# A minibinder against the strand edge of an ArsR-family regulator

A glycine, the one amino acid without a side chain, sits in a strand of our target and offers its backbone to a partner. The target is a DNA-binding transcriptional regulator of the ArsR family from Halobacterium, possibly just one domain of it, and the partner is a 79-residue minibinder. Nothing here is measured in an experiment: both the structures and the effects on binding are computational predictions.

Target: MGDGDDALDRALDALGDRYRRRLLARLHDAAPSVGVRVTDVDSDDVPPNVHHVHLPKLEQHGYVETTYDSQLAYRGDDFGEVAAVMRVLESNASEFPGDWP

Starting binder: LKKLSEYIKDLLKEPSSDDVVPLPIGKDKFIVIKRQDIGNIKNIKDLIEYVEEVEEEYKDYPKSYKDVVKLKKALKEEL

Backbone model:
């Protein structure tokens, strides 16, 4: 679990996009060693920037790792940092607009 | 279930750029098998033993546990 000065900034940066929230939520609901296909995170269209923007950002923060030419994603070593913030947001989802995640 | 053995062969291929090997469970999920563990998995029996160890770790994750149990049953039918 991260304790750096920038931990909240990294977590909020990661959570500032709908696709990234949904991917991280899918991973949070799965067991720690279970990953998901990056294109199956939503039943709707996958954003065009998944491979060029979203996955690299999550990998840079250590929240997600990928395999199979970035088609599959699983929890990174620092996933606990963003998971802590996600639990707070999920528990209080009725207090802010929109649907969690 | 003939296709399960094809999945196992593909699973055991060594991707040159990755330290993990995915083992599909359910429709859209996979178990991440670290490279160090895959070396001990040479056949379906070894894979069943690995999945049984993973099953015990997943009891607090009902959706993943359900998928692992289904995989275990399918693998045992291949013996």
């Amino acid at each position: 679990m991260g304790d750096g000065d920038d931990a909240l900034d990294r977590a909020l940066d990661a959570l500032g996009d709908r696709y990234r929230r949904r991917l991280l939520a899918r991973l949070h609901d799965a067991a720690p060693s279970v990953g998901v296909r990056v294109t199956d995170v939503d039943s709707d269209d996958v954003p065009p920037n998944v491979h060029h923007v979203h996955l690299p950002k999550l990998e840079q923060h250590g929240y997600v790792e990928t395999t199979y030419d970035s088609q599959l994603a699983y929890r990174g070593d620092d996933f606990g940092e963003v998971a802590a913030v996600m639990r707070v947001l999920e528990s209080n989802a009725s207090e802010f607009p929109g649907d969690w995640p | 279930l003939k296709k399960l053995s094809e999945y196992i062969k593909d699973l055991l291929k060594e991707p040159s750029s990755d330290d993990v090997v995915p083992l599909p469970i359910g429709k859209d999920k996979f178990i991440v098998i670290k490279r160090q563990d895959i070396g001990n998995i040479k056949n379906i029996k070894d894979l069943i033993e690995y999945v049984e160890e993973v099953e015990e770790e997943y009891k607090d994750y009902p959706k993943s546990y359900k998928d692992v149990v289904k995989l275990k049953k399918a693998l045992k039918e291949e013996l």

That glycine is the target's G35. The binder's second strand and the loop leading into it run alongside, with binder D28, F30 and V32 forming backbone hydrogen bonds to target R37, G35 and S33, respectively. Binder Y58 and Y61 meet the target's A30 to V34 stretch, while the binder's first strand lies against target T67, Y68, L72 and Y74.

Each step makes mutations in the reference, the best design so far, and is compared with it.

## The paired strand and its surroundings

Step 1. If we introduce D28A, F30L and Y58E, should we expect the binder to improve?

Prediction: No, expect a large decline. In the reference, binder D28 rests against target D40, F30 against target V36 and L72, and Y58 against target A31 and V34, with a hydrogen bond to S33. The variant cannot be placed on the target with confidence, so its contacts are unknown. Removing two aromatic rings at once may be costly, but we cannot separate the mutations.

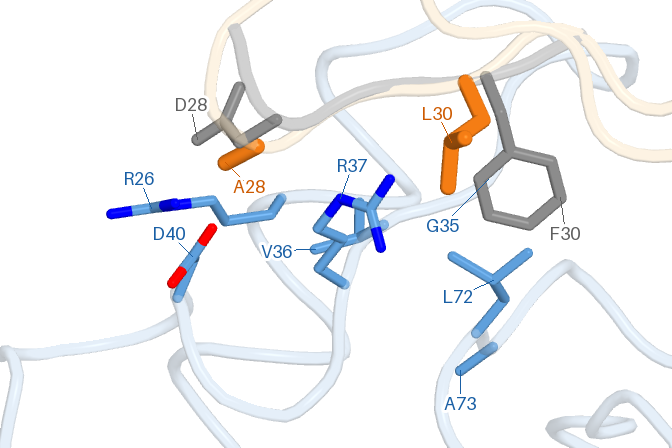
Binder F30L and D28A near target G35, V36, R37, D40 and L72, with old side chains in gray, new ones in orange and target residues in blue. These views use one predicted model apiece and draw its polar contacts as dashes; the description keeps to bonds found in a majority of the models.

Step 2. Is binding to the target preserved in the V32E, K34S, S64T variant?

Prediction: No, it is greatly reduced, and no reliable complex emerges. Binder K34 has no steady contact to lose, and S64 only grazes the target. Binder V32, however, lies against target Y74. The likeliest problem is a charged glutamate in that nonpolar contact, though this is an inference.

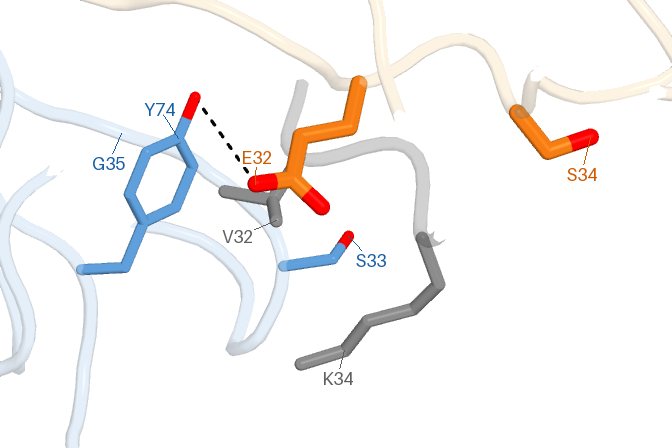
Binder V32E and K34S, shown with target S33, G35 and Y74.

Step 3. What about K29M, K34L and Y61S: are they worth making?

Prediction: Probably not; binding falls sharply, and the binder's placement becomes uncertain. Binder K29 leans on target V34, which methionine could plausibly do too, and K34 has no lasting contact. The ring of binder Y61 covers target A30, A31 and P32, a surface that serine is probably too small to span.

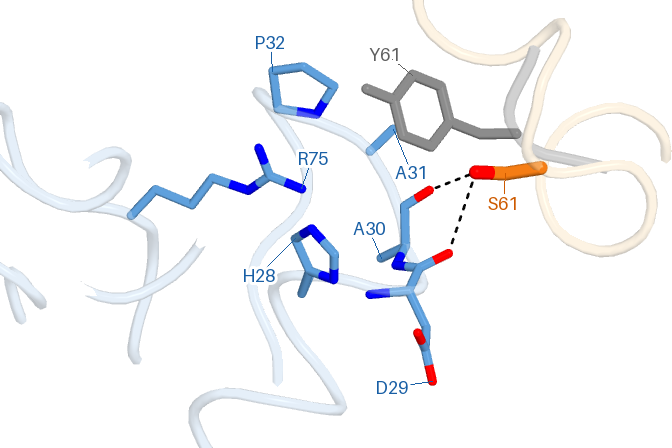
Binder Y61S beside target A30, A31 and P32.

Step 4. Do D18Q, F30L and V32I compromise recognition of the target?

Prediction: Yes, severely. In the reference, binder D18 hydrogen-bonds to target T67 and the backbone of Y68, while F30 and V32 sit on the paired strand. These mutations look mild, but each changes side-chain length or shape. Without a dependable model of the variant, we cannot tell which matters.

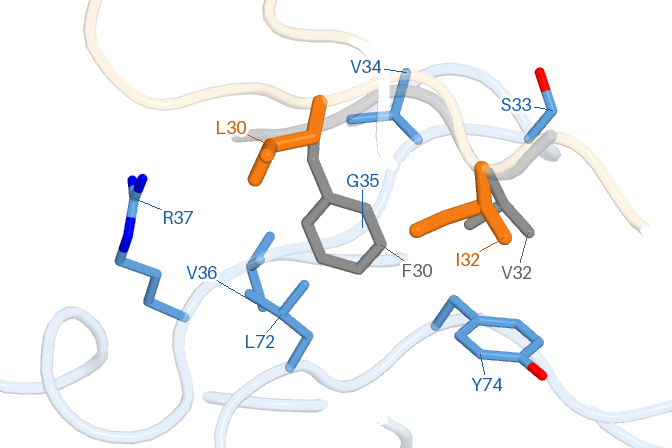
Binder F30L and V32I, shown with target G35, V36, L72 and Y74.

## The first strand, its loop and helix 3

Step 5. Is the D18E, V20T, Y58K variant a stronger binder?

Prediction: No, it is much weaker, with no well-defined position on the target. Glutamate lengthens the hydrogen-bonding side chain of binder D18. Threonine puts a hydroxyl where binder V20 meets target T67 and Y74, and lysine replaces the ring beside target A31 and V34. Added polarity at those last two sites may contribute.

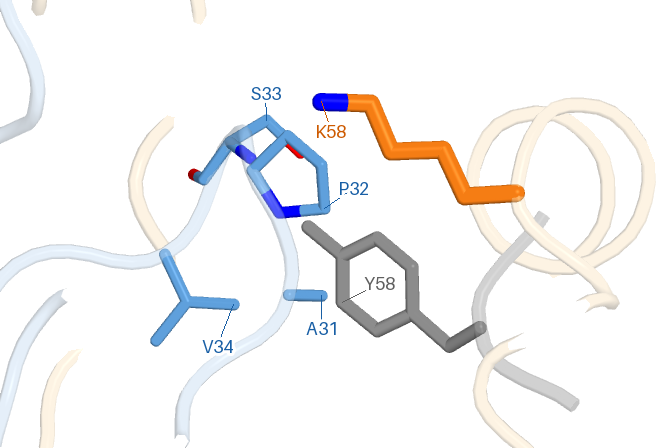
Binder Y58K near target A31, S33 and V34, with the variant laid onto the earlier design's pose.

Step 6. Should we expect an improvement from V20M, F30Y and Y58L?

Prediction: No, expect a decline, though a milder one. Again the bound arrangement is uncertain. Methionine needs more room than binder V20 beside target Y74, tyrosine adds a hydroxyl near target V36 and L72, and leucine cannot make the side-chain hydrogen bond of binder Y58 to target S33. Any of these could be responsible.

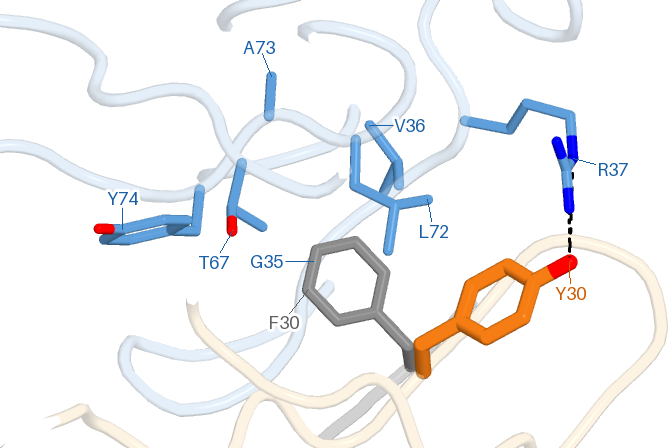
Binder F30Y, shown with target G35, V36 and L72.

Step 7. Does binding survive D18L, K29M and F30Q?

Prediction: No, it is greatly reduced, and the variant finds no convincing fit. Leucine lacks the polar atoms with which binder D18 can hydrogen-bond to target T67 and Y68, and glutamine trades the ring of binder F30 for an amide. K29M, next to target V34, has now appeared twice, but never alone. We are still working from the starting design.

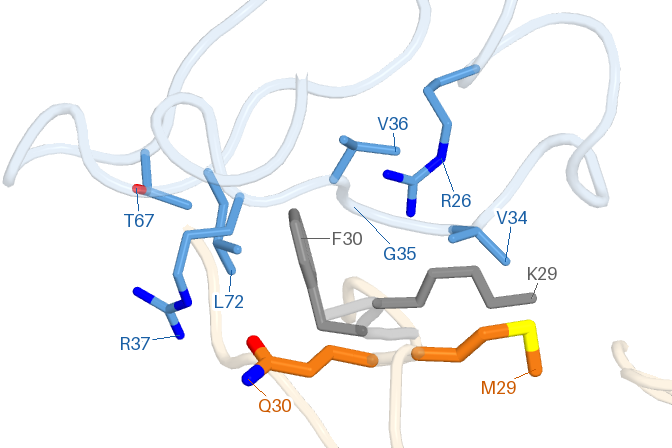
Binder F30Q and K29M near target V34, G35, V36 and L72.

Step 8. Are S16P, S17L and Y58L worth making?

Prediction: Probably, yes; binding gains by a large margin. Binder L58 keeps the contact with target V34 but gives up those with A31 and S33, while binder S64 gains a hydrogen bond to the backbone of target A30. Binder positions 16 and 17 have no steady target contact before or after, though proline might stiffen their loop.

The contacts do not explain so large a gain. Y58L was also part of the decline in step 6, so we cannot credit it alone. All three mutations are carried forward in the new reference.

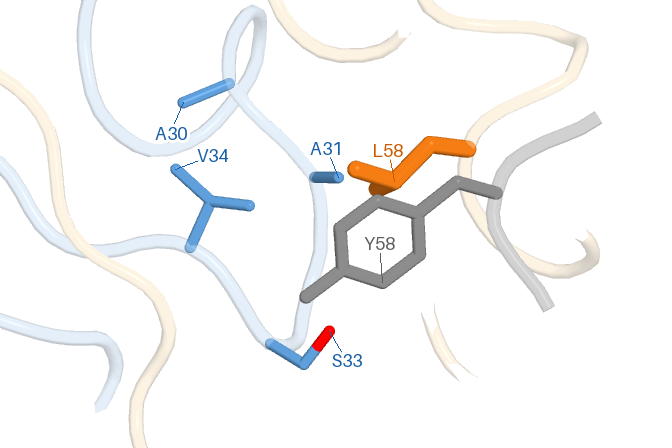
Binder Y58L beside target A31, S33 and V34.

Step 9. Do K29Q, L58Y and E78L compromise recognition?

Prediction: Yes, badly. Binder Q29 still touches target V34, and position 78 stays out of steady contact. The restored binder Y58 regains target A31 and the hydrogen bond to S33. Elsewhere, binder V20 loses target T67, and S64 loses its bond to the backbone of target A30. Perhaps the larger ring shifts the binder's seating. In any case, recovering local contacts does not guarantee a better design.

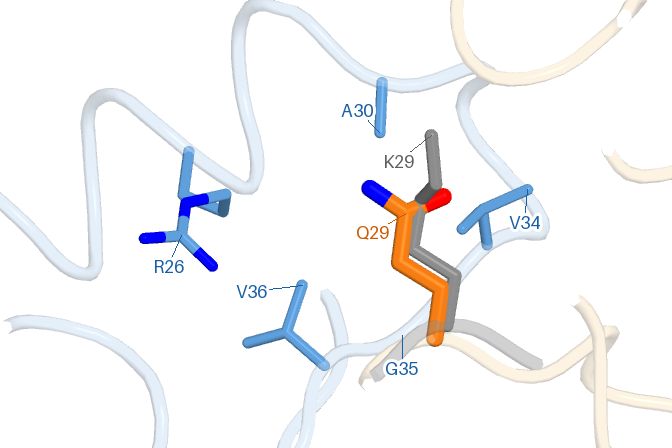
Binder K29Q, shown with target R26, V34 and G35.

## Position 30 and the loop after helix 3

Step 10. Is the K27R, F30Q, E57R variant a stronger binder?

Prediction: No, it is far weaker and cannot be positioned reliably. Binder K27 has no steady contact, and F30 lies over target G35, V36 and L72. In this reference, binder E57 touches target P32 and hydrogen-bonds to S33, including its backbone. Arginine is longer and donates hydrogen bonds where glutamate accepts them, so it probably cannot fill that role.

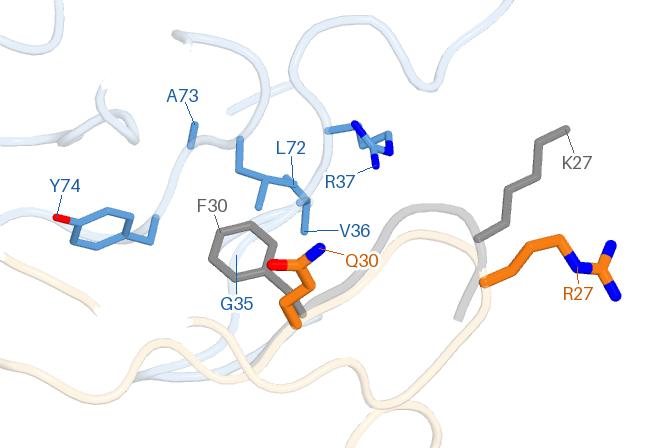
Binder F30Q and K27R, shown with target G35, V36, R37 and L72.

Step 11. If we introduce F30S, L58S and K63E, should the binder improve?

Prediction: Yes, a clear improvement is expected. Binder S30 keeps the backbone bond to target G35 and the contact with L72, but no longer rests on G35 or V36. Binder S58 leaves target V34 and only brushes A31. Binder E63 now touches target D29; both are acidic, so this is no salt bridge.

Around them, binder V54 reaches target S33, E57 reaches target A31, and the hydrogen bond from S64 moves from the backbone of target A30 to that of A31. Binder V20 loses target T67, and P22 slips from target L72. Smaller side chains may let helix 3 settle closer, though no mutation is isolated. Evidently the ring at binder position 30 is dispensable in this setting. This variant becomes the reference.

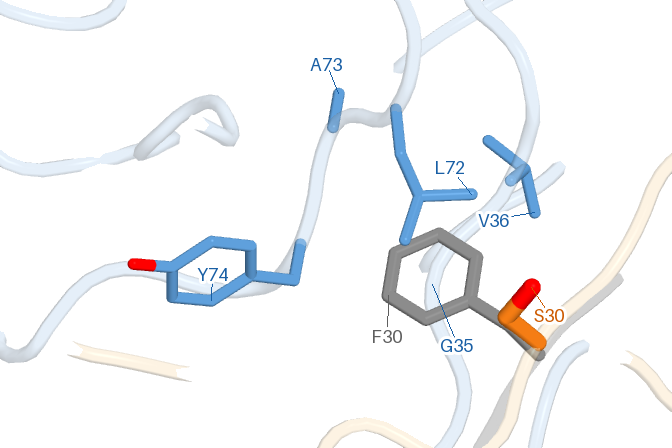
Binder F30S beside target G35, V36 and L72.

Step 12. Is binding preserved with I25A, Y61P and E63V?

Prediction: No, it drops steeply, leaving no trustworthy complex. All three mutations shorten contacting side chains: binder I25 meets target V34, Y61 covers target A30 to P32, and E63 meets target D29. Proline also constrains the loop's backbone. As in step 3, losing the ring at 61 is a plausible cause.

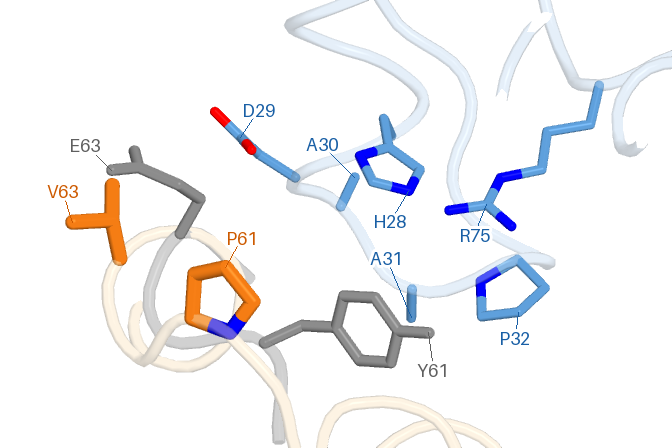
Binder Y61P and E63V near target D29, A30, A31 and P32.

## The strand side chains and position 57

Step 13. What about V20Y, D28F and V32L: worth it?

Prediction: Probably not; binding falls a long way. Binder Y20 and L32 both still meet target Y74, L32 adds target G35, and P22 regains target L72. The backbone pairing holds. However, binder D28 forms a salt bridge with target R26 in this reference, and F28 merely lies against target R26 and D40. The lost charge pair, or crowding near Y74, may outweigh the added contacts.

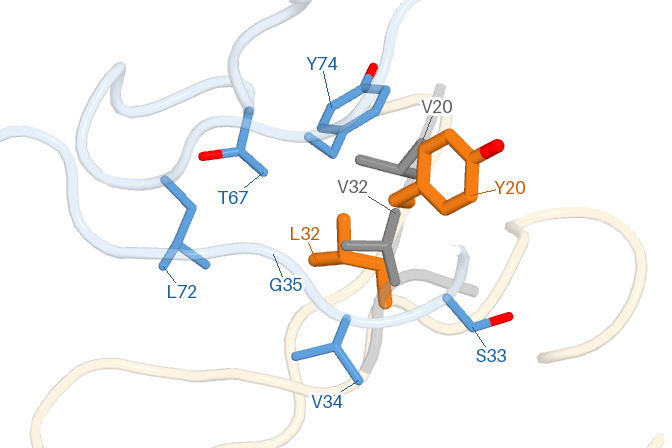
Binder V32L and V20Y, shown with target S33, G35 and Y74.

Step 14. Do I31L, E57A and Y61F compromise recognition?

Prediction: Yes, recognition is clearly weaker. Binder L31 makes firmer contact with target S33, and F61 still covers target A30 to P32 while adding D29. The bond from binder S64 shifts back to target A30. Binder A57, though, only skims target P32, without the glutamate's hydrogen bonds to S33 or its contact with A31. That loss is the most natural explanation.

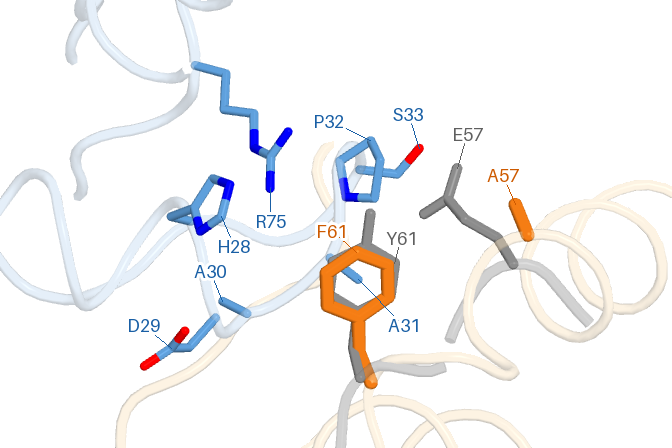
Binder Y61F and E57A near target D29, A30, A31, P32 and S33.

Step 15. Is the V20L, S30M, E57D variant a stronger binder?

Prediction: No, it is much weaker, and its placement is unresolved. Binder L20 and M30 add bulk at the contacts with target Y74 and L72. Binder D57 keeps the charge but is one carbon shorter, perhaps too short to reach target S33.

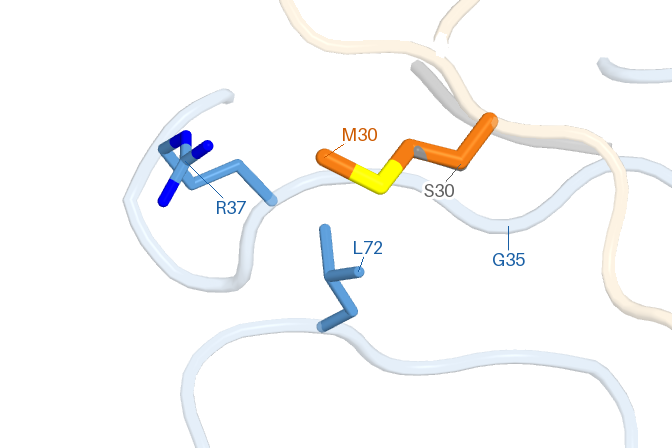
Binder S30M, shown with target G35, R37 and L72.

Step 16. Should we expect V32A, E57D and S58G to improve the binder?

Prediction: No, expect a large decline. Binder A32 retains the backbone bond to target S33 and the contact with Y74, G58 still just brushes target A31, and S64 gains target V34. Binder D57 has no steady contact at all, which supports the idea that reach matters there. Glycine may also loosen helix 3.

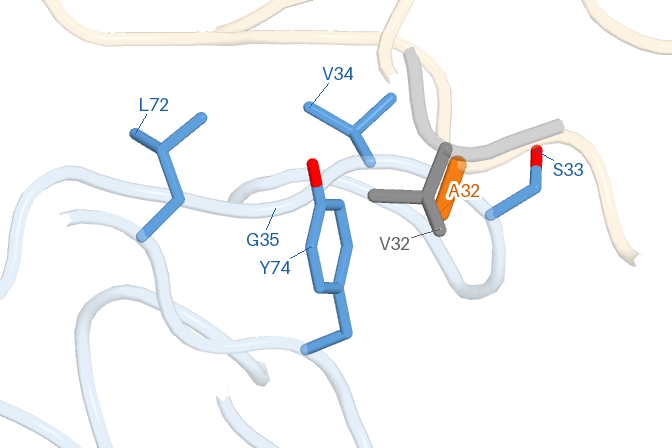
Binder V32A beside target S33 and Y74.

Step 17. Is binding preserved in the P22A, S30D, I31L variant?

Prediction: No, it is reduced. Binder A22 grazes target L72, as the proline does. Binder D30 keeps the serine's contacts and adds a salt bridge to target R37, L31 settles against target S33, and S64 gains contact with target A31. Yet binder E57 no longer rests against target A31 and S33. L31 may compete with it for room near S33, and the new salt bridge is not enough to rescue the combination.

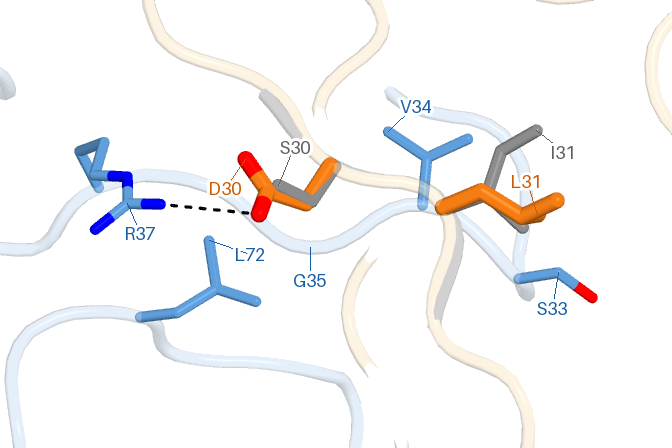
Binder S30D and I31L, shown with target S33, G35, R37 and L72.

## The interface as a whole

The best design is the reference from step 11. It differs from the start by S16P, S17L, F30S, Y58S and K63E, is predicted to bind far better, and has a confidently modelled interface.

Final binder: LKKLSEYIKDLLKEPPLDDVVPLPIGKDKSIVIKRQDIGNIKNIKDLIEYVEEVEEESKDYPESYKDVVKLKKALKEEL

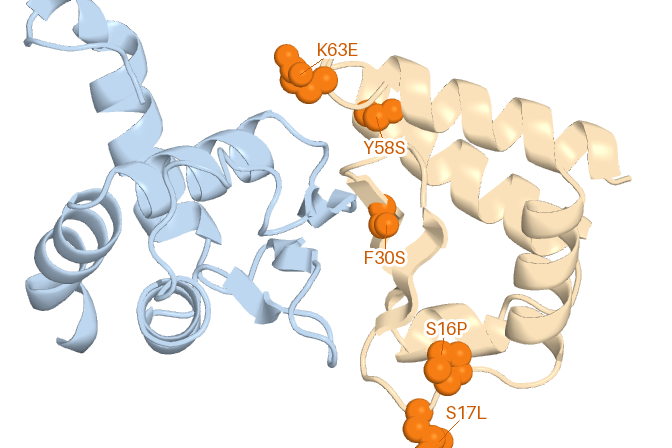
The final complex, with the target in pale blue, the binder in pale orange and the side chains that differ from the start as orange spheres.

So what does this target want? Since mutations always come in groups, preferences at single positions remain inferences. The predictions favor a binder that pairs its backbone with target R37, G35 and S33 through positions 28, 30 and 32. Aspartate suits binder position 28, where it can pair with target R26, and a small serine is enough at 30. Valines at binder 20 and 32 suit target Y74, while binder I25 and K29 supply hydrocarbon surface against target V34.

Along the target's D29 to S33 stretch, the predictions favor a glutamate at binder 57, long enough to hydrogen-bond to target S33, and an aromatic ring at 61 over target A30 to P32. Binder V54, E63 and S64 support these contacts, with a small residue at 58. The best design also keeps P16 and L17, which have no steady contact.

The predictions disfavor combinations that shorten binder E57 or reverse its charge, remove the ring at 61, or bring charge or bulk against target Y74. They also warn against choosing a mutation simply because it adds a contact.